The target is molybdenum cofactor biosynthesis protein E, from Bacilli.

Target sequence: MYYLRISDEPLNVAELYAKLVDPKYGGIDMFVGTIRQWTGEIETERIVYSAYHPMAERQLEKLAEPIEQQGARVVIAHRTGELQLTEEAVFVGVAAAHRGDAFKWCQYLIDTLKQEVPIWKQEFDTDKVRWGE

Starting minibinder sequence: DNDILLLIKFKIGKYKIKAHIMIEDDDDDIKIPIVLEIKDEETGDIELILIIIYRDDDGNIVVEVKNLNQ

Predicted structure:
């Protein structure tokens, strides 16, 4: 059973990881997106994430369902609201019987999430605001 | 579930547009939310527009439009 959450509460990475642990899985892969200070020469002061929740939540389910039907476990959490430097914005984790599927599906999920799910990032830099990818 | 999720991407001049469309499998109701992400590639600005198409209690088709940028 997958776990999917979009929330303005801070992520608890240890708790999210714990949801992936099960004796039937021999490989866990995870990606944690955090807020970094520099994008090239641009200094980021703070970041705001927003989402259209009804569509975003459903779309995450559609991404997770086929992977879970193949016997893997999917955990996805995305934070919304204002984040400070180093805070966690997104967690994507996959547990599978073997590491190859865990790596493949975890990368697929984070890449597809960033391209297809209606979650947006506004970066407030020292002198300007820009929309991030 | 049998919900249909579509993502349509295209460009018109300086604008890169993504349209997120969801058609919900709700037996008795028509409800189609559409989120338009309109990016001005010269400035980097993004306008987010929510369009909801649904049938009201009287059976009329209603289109509501909201700017999500507020």
């Amino acid at each position: 059973m997958y776990y999917l959450r979009i929330s303005d509460e801070p992520l608890n990475v240890a708790e999210l990881y714990a949801k992936l642990v099960d004796p039937k899985y021999g490989g866990i892969d995870m990606f944690v997106g955090t807020i970094r200070q520099w994008t090239g020469e641009i200094e980021t002061e703070r970041i705001v994430y927003s989402a259209y929740h009804p569509m975003a939540e459903r779309q995450l389910e559609k991404l997770a369902e086929p992977i879970e039907q193949q016997g893997a476990r999917v955990v996805i959490a995305h934070r919304t609201g204002e984040l400070q430097l180093t805070e966690e914005a997104v967690f994507v984790g996959v547990a599978a019987a073997h590491r190859g599927d865990a790596f493949k599906w975890c990368q697929y999920l984070i890449d597809t999430l960033k391209q297809e799910v209606p979650i947006w990032k506004q970066e407030f830099d020292t002198d300007k605001v820009r929309w991030g990818e | 579930d049998n919900d249909i999720l579509l993502l349509i991407k295209f460009k018109i001049g300086k604008y890169k547009i993504k349209a997120h469309i969801m058609i919900e499998d709700d037996d008795d109701d028509i409800k189609i939310p559409i989120v338009l992400e309109i990016k001005d590639e010269e400035t980097g600005d993004i306008e987010l527009i929510l369009i909801i198409i649904y049938r009201d209690d009287d059976g009329n088709i209603v289109v509501e439009v909201k700017n999500l940028n507020q």

All structures and changes in binding described here are computed predictions, not measurements.

## Candidate 1

Q: Would tyrosine in place of the binder's His20, with leucine in place of Ile21, likely compromise its hold on the target?

A: Unlikely; the predicted hold stays about the same. On strand 2, His20 lies against the target's Met55 and Pro118 and hydrogen-bonds to its Glu116 backbone. Tyrosine trades that bond for contact with the target's Val117, while position 21 only grazes Met55 either way. The starting design remains the running best.

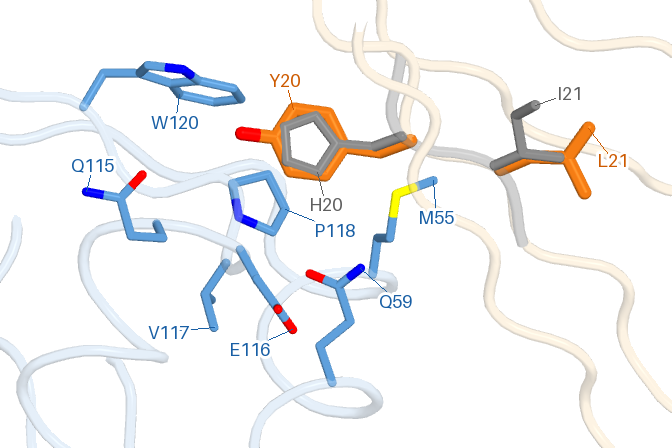
Tyrosine and leucine (orange) in place of His20 and Ile21 (gray), with target residues including Met55, Glu116 and Pro118 (blue). In every panel, a dashed line is a polar contact in that particular model; the discussion ignores those that don't recur across predictions.

## Candidate 2

Q: Is binding preserved with lysine in place of the binder's Met22?

A: No, predicted binding is reduced. This strand 2 methionine rests against the target's Met55 and Arg58. Lysine cannot be modelled reliably, but a positive charge beside Arg58 is plausibly unwelcome.

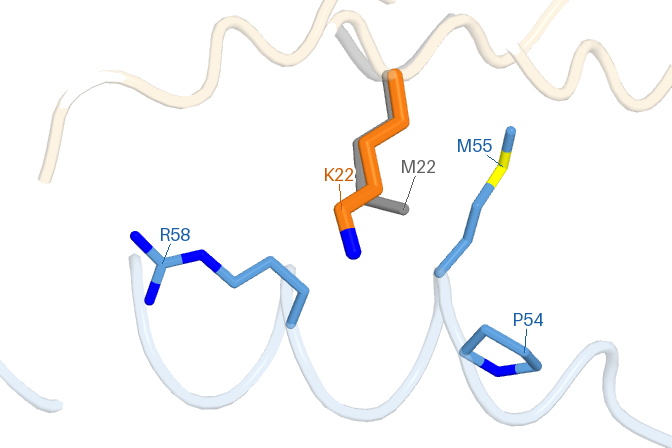
Lysine in place of Met22, with the target's Pro54, Met55 and Arg58.

## Candidate 3

Q: How does leucine in place of the binder's His20 affect the thermodynamic favourability of binding?

A: It is predicted to go down. Leucine cannot make histidine's hydrogen bond to the target's Glu116, but the modelled arrangement is too uncertain to establish a cause.

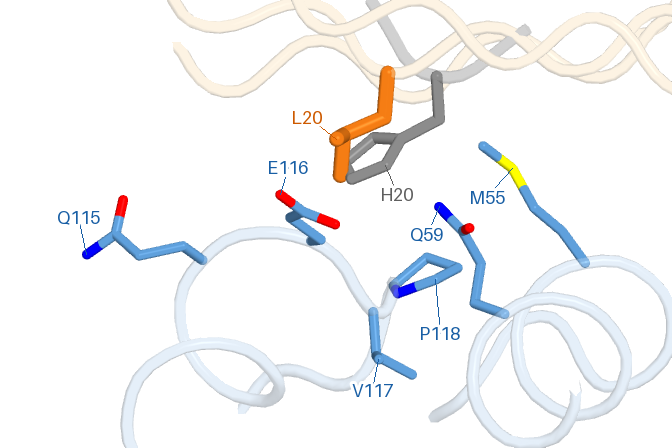
Leucine in place of His20, with the target's Met55, Glu116 and Pro118.

## Candidate 4

Q: Would tryptophan in place of Ile21 likely compromise the binder's hold?

A: Yes, the predicted hold weakens. Ile21 only brushes the target's Met55, and the variant yields no dependable structure, so contacts leave the loss unexplained.

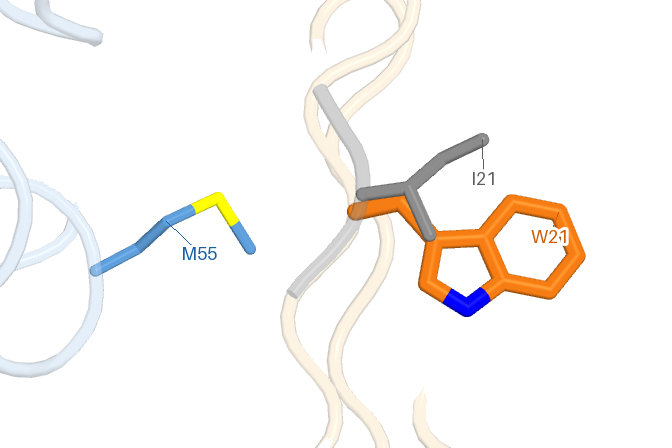
Tryptophan in place of Ile21, with the target's Met55.

## Candidate 5

Q: Is binding preserved with phenylalanine in place of the binder's Glu37?

A: Preserved and improved, in the prediction. On strand 3, glutamate hydrogen-bonds to the target's Trp120, whereas phenylalanine lies against its Pro118, Trp120 and Glu133. An aromatic ring probably suits the proline and tryptophan surfaces, and removing a negative charge near Glu133 may help. The binder's Lys9 and Lys18 also gain hydrogen bonds to the target's Gln115, and Lys18 forms a salt bridge with Glu133. This becomes the running best.

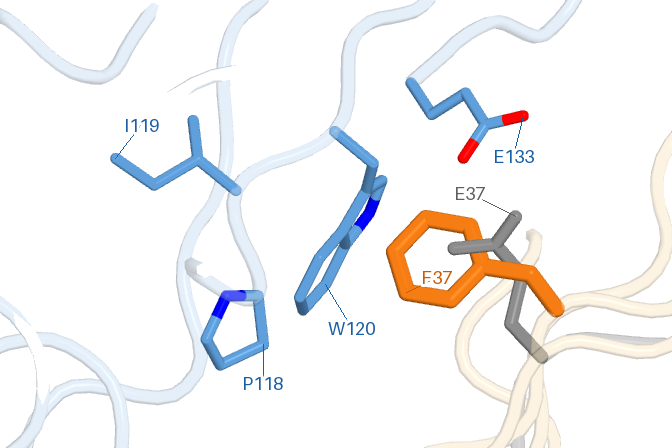
Phenylalanine in place of Glu37, with the target's Pro118, Trp120 and Glu133.

## Candidate 6

Q: How is the favourability of binding affected by phenylalanine in place of the binder's Leu5?

A: It is computed to fall. On strand 1, the ring keeps leucine's contacts with the target's Arg58, Gln59 and Lys62 and adds Met55. However, the binder's Lys9 and Lys18 lose their bonds to Gln115, suggesting that the extra bulk disturbs the fit elsewhere.

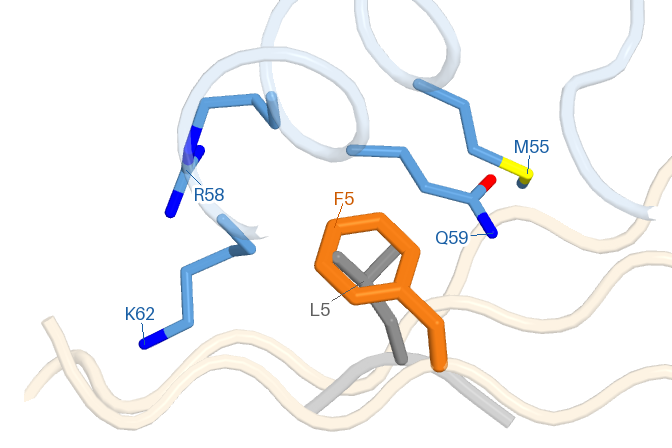
Phenylalanine in place of Leu5, with the target's Met55, Arg58, Gln59 and Lys62.

## Candidate 7

Q: Would glutamine in place of His20 likely compromise the binder's hold?

A: Yes, the predicted loss is large. Glutamine keeps the hydrogen bond to the target's Glu116 backbone and still meets Pro118, but loses the packing against Met55, Glu116 and Val117. The binder's Phe37 also leaves the target's Trp120. The hydrogen bond alone is apparently not enough.

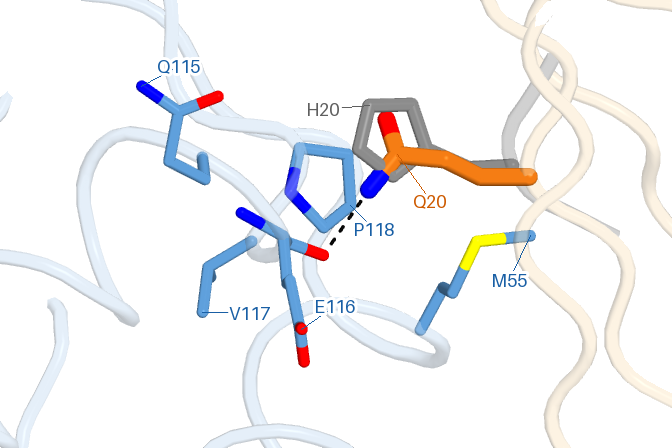
Glutamine in place of His20, with the target's Met55, Glu116, Val117 and Pro118.

## Candidate 8

Q: Is binding preserved with tryptophan in place of the binder's His20?

A: No, it is expected to weaken. Tryptophan retains histidine's contacts and reaches the target's Trp120. Despite some other gains, the binder loses Asp3's salt bridge and Met22's contact with the target's Arg58, and Lys9's bond to Gln115. Accommodating the larger ring may cost more than it returns.

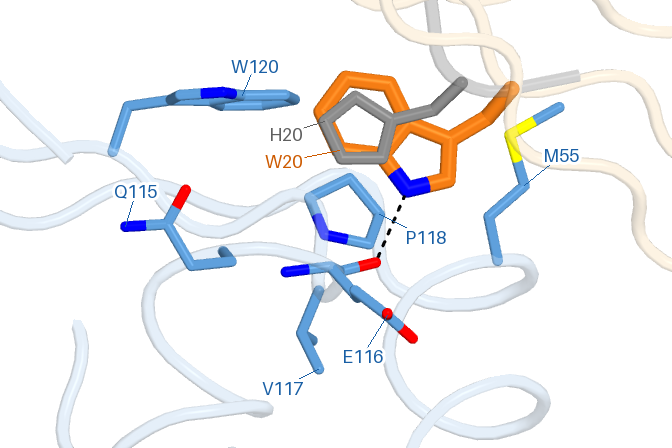
Tryptophan in place of His20, with the target's Glu116, Pro118 and Trp120.

## Candidate 9

Q: How does isoleucine in place of the binder's Phe37 affect the favourability of binding?

A: It drops sharply in the prediction. Where phenylalanine covers the target's Pro118, Trp120 and Glu133, isoleucine merely skims Glu133. The branched chain seems a poor substitute for a broad, flat ring.

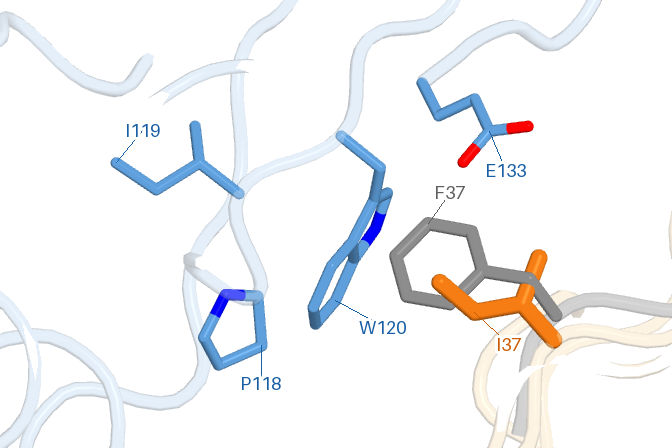
Isoleucine in place of Phe37, with the target's Pro118, Trp120 and Glu133.

## Candidate 10

Q: Would valine in place of Phe37 likely compromise the binder's hold?

A: Yes, the modelled hold loosens. Valine still touches the target's Trp120 but misses Pro118 and Glu133. Keeping Trp120 may be why it suffers less than isoleucine.

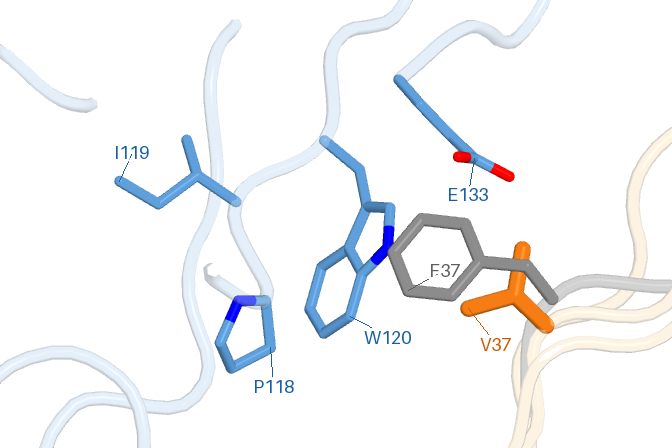
Valine in place of Phe37, with the target's Pro118, Trp120 and Glu133.

## Candidate 11

Q: Is binding preserved with glutamate in place of the binder's Asn2?

A: Yes, predicted binding is essentially preserved. Neither residue at this strand 1 position makes lasting contact with the target. The swap is not kept.

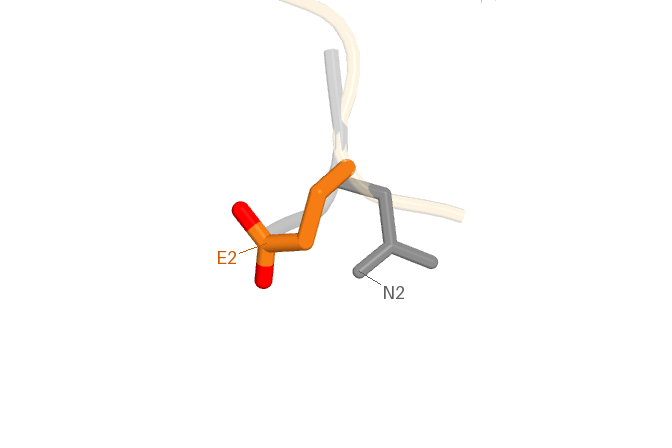
Glutamate in place of Asn2, with no target residue near enough to show.

## Candidate 12

Q: How is the favourability of binding affected by isoleucine in place of the binder's Val35?

A: It is computed to be about the same. On strand 3, both hydrophobic side chains meet the target's Tyr52 and Met55, though isoleucine loses Pro118. The running best keeps valine.

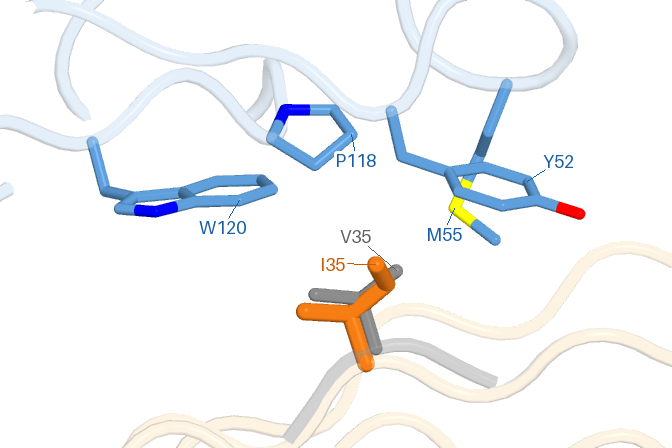
Isoleucine in place of Val35, with the target's Tyr52, Met55 and Pro118.

## Candidate 13

Q: Would valine in place of Asp3, together with leucine in place of His20, likely compromise the binder's hold?

A: Unlikely; the hold is predicted to tighten. On strand 1, valine stays against the target's Arg58 but gives up aspartate's salt bridge to it and a backbone hydrogen bond to Lys62. The binder's Glu24 now pairs with Arg58, perhaps compensating. Leu20 rests on the target's Glu116 and Pro118 without histidine's hydrogen bond.

Leucine alone fares worse in candidate 3, but that design lacks both Val3 and Phe37, so neither swap can take the credit here. Both join Phe37 in the running best.

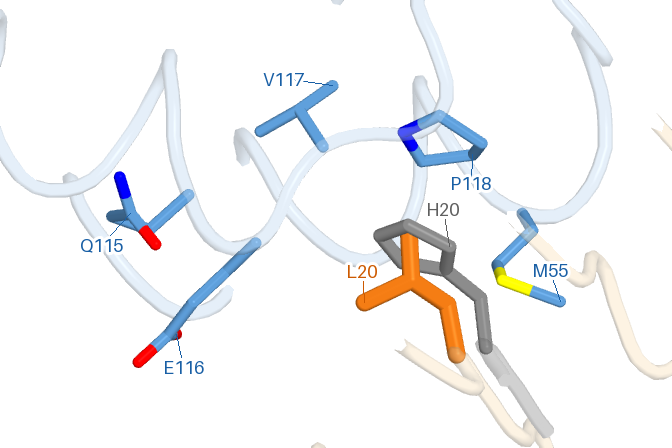
Leucine in place of His20, with the target's Met55, Glu116 and Pro118.

## Candidate 14

Q: Is binding preserved with histidine in place of the binder's Pro33?

A: Preserved and improved, as modelled. On strand 3, proline touches the target's Tyr52 and Met55. Histidine gives up Met55 but both packs against Tyr52 and hydrogen-bonds to it, which may outweigh a lost salt bridge between the binder's Asp1 and the target's Arg58. His33 joins the running best.

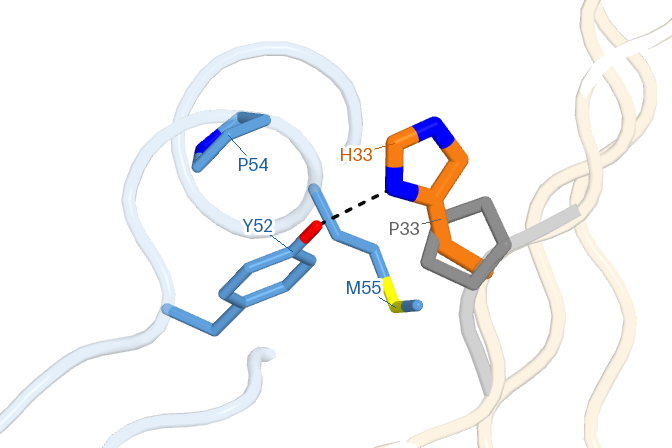
Histidine in place of Pro33, with the target's Tyr52, Pro54 and Met55.

## Candidate 15

Q: How do leucine in place of the binder's Val3 and methionine in place of its Leu68 affect the favourability of binding?

A: It is predicted to decline. Position 3 still meets the target's Arg58, and loop position 68 still meets its Trp120. The binder's Leu5 loses contact with Arg58, which may contribute, but neither swap can be blamed alone.

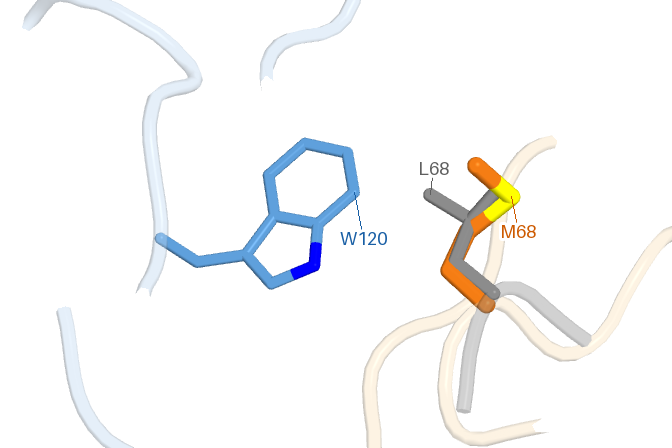
Methionine in place of Leu68, with the target's Trp120.

## Candidate 16

Q: Would arginine in place of Lys16 likely compromise the binder's hold?

A: Unlikely; the expected hold is much the same. This strand 2 position keeps its charge, and neither side chain consistently engages the target. Lysine stays.

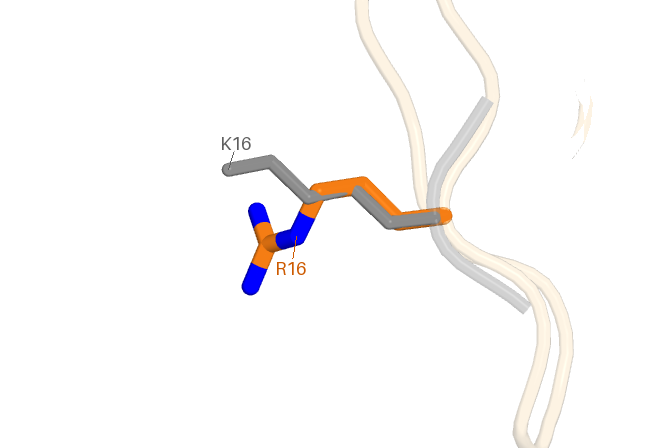
Arginine in place of Lys16, with no target residue near enough to show.

## Candidate 17

Q: Is binding preserved with arginine in place of the binder's Lys9?

A: Yes, essentially preserved in the prediction. Either side chain hydrogen-bonds from strand 1 to the target's Gln115, so they appear interchangeable. The running best is unchanged.

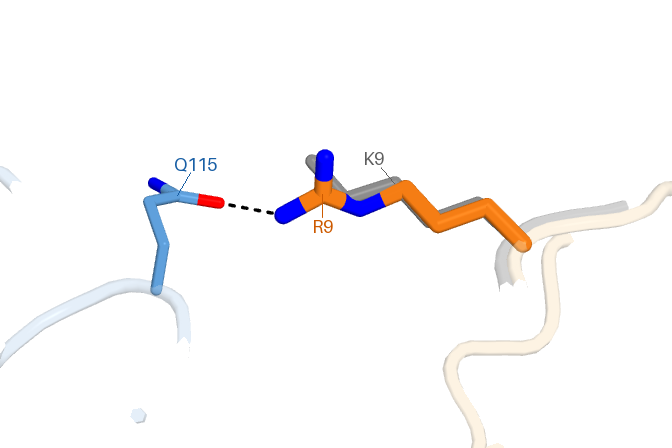
Arginine in place of Lys9, with the target's Gln115.

## Candidate 18

Q: How is the favourability of binding affected by tyrosine in place of the binder's Leu68?

A: It is computed to go down. Both residues lie against the target's Trp120, and the binder's Ile52 even gains contact with the target's Tyr52. The contacts do not explain the decline.

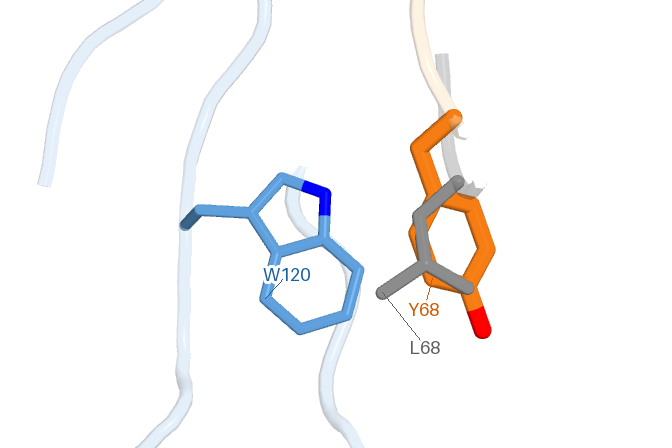
Tyrosine in place of Leu68, with the target's Trp120.

## Candidate 19

Q: Would tryptophan in place of Val3, with phenylalanine in place of Val35, likely compromise the binder's hold?

A: Yes, the predicted hold is far weaker. Trp3 still meets the target's Arg58. Phe35 keeps the target's Pro118 but leaves Tyr52 for Met55 and Trp120, while the binder's Phe37 loses Trp120. The neighbouring rings may compete for space, although the swaps' effects cannot be separated. Neither is kept.

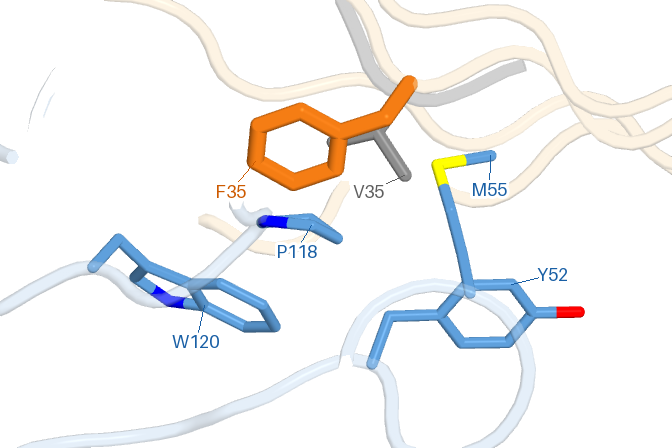
Phenylalanine in place of Val35, with the target's Tyr52, Met55, Pro118 and Trp120.

## What the predictions favor

The overall best is candidate 14, which carries Val3, Leu20, His33 and Phe37 and is predicted to bind far better than the start.

Final sequence: DNVILLLIKFKIGKYKIKALIMIEDDDDDIKIHIVLFIKDEETGDIELILIIIYRDDDGNIVVEVKNLNQ

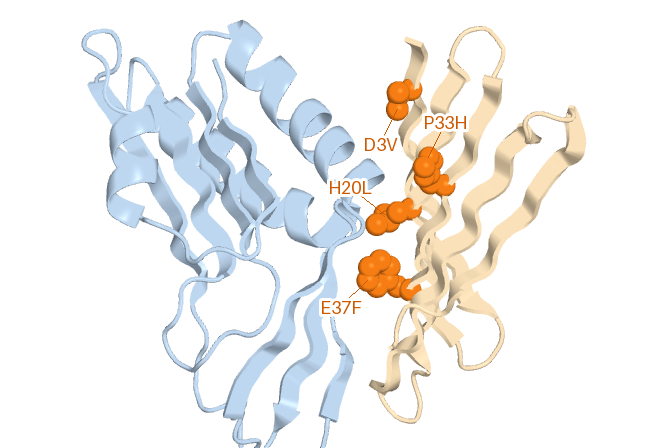
The final complex, with the target pale blue, the binder pale orange and side chains that differ from the start as orange spheres.

The predictions favor a largely hydrophobic face of strands, supported by polar contacts. Binder position 37 does best with an aromatic ring against the target's Trp120 and Glu133, and position 33 with a histidine that both packs and hydrogen-bonds at Tyr52. Between them, position 35 suits valine or isoleucine.

Along the target's helix around Arg58, the favored binder residues are nonpolar and moderate in size: Val3, Leu5 and Met22. Leu20 covers the target's Glu116 and Pro118, but is favored only in designs that also carry Val3 and Phe37. Lysine or arginine at binder position 9 bonds to the target's Gln115, and the binder's Lys18 engages both Gln115 and Glu133. Leucine is preferred at binder position 68, against Trp120. The binder's Ile46, Leu48, Leu50 and Asn69, never varied, complete the cover of the target's Tyr52, Trp120 and Trp131.

In the binder, the predictions discourage isoleucine or valine at 37, glutamine at 20, lysine at 22, phenylalanine at 5, tryptophan at 20 or 21, tyrosine at 68, and large rings at 3 and 35 together. A bigger side chain that touches more of the target often costs contacts elsewhere.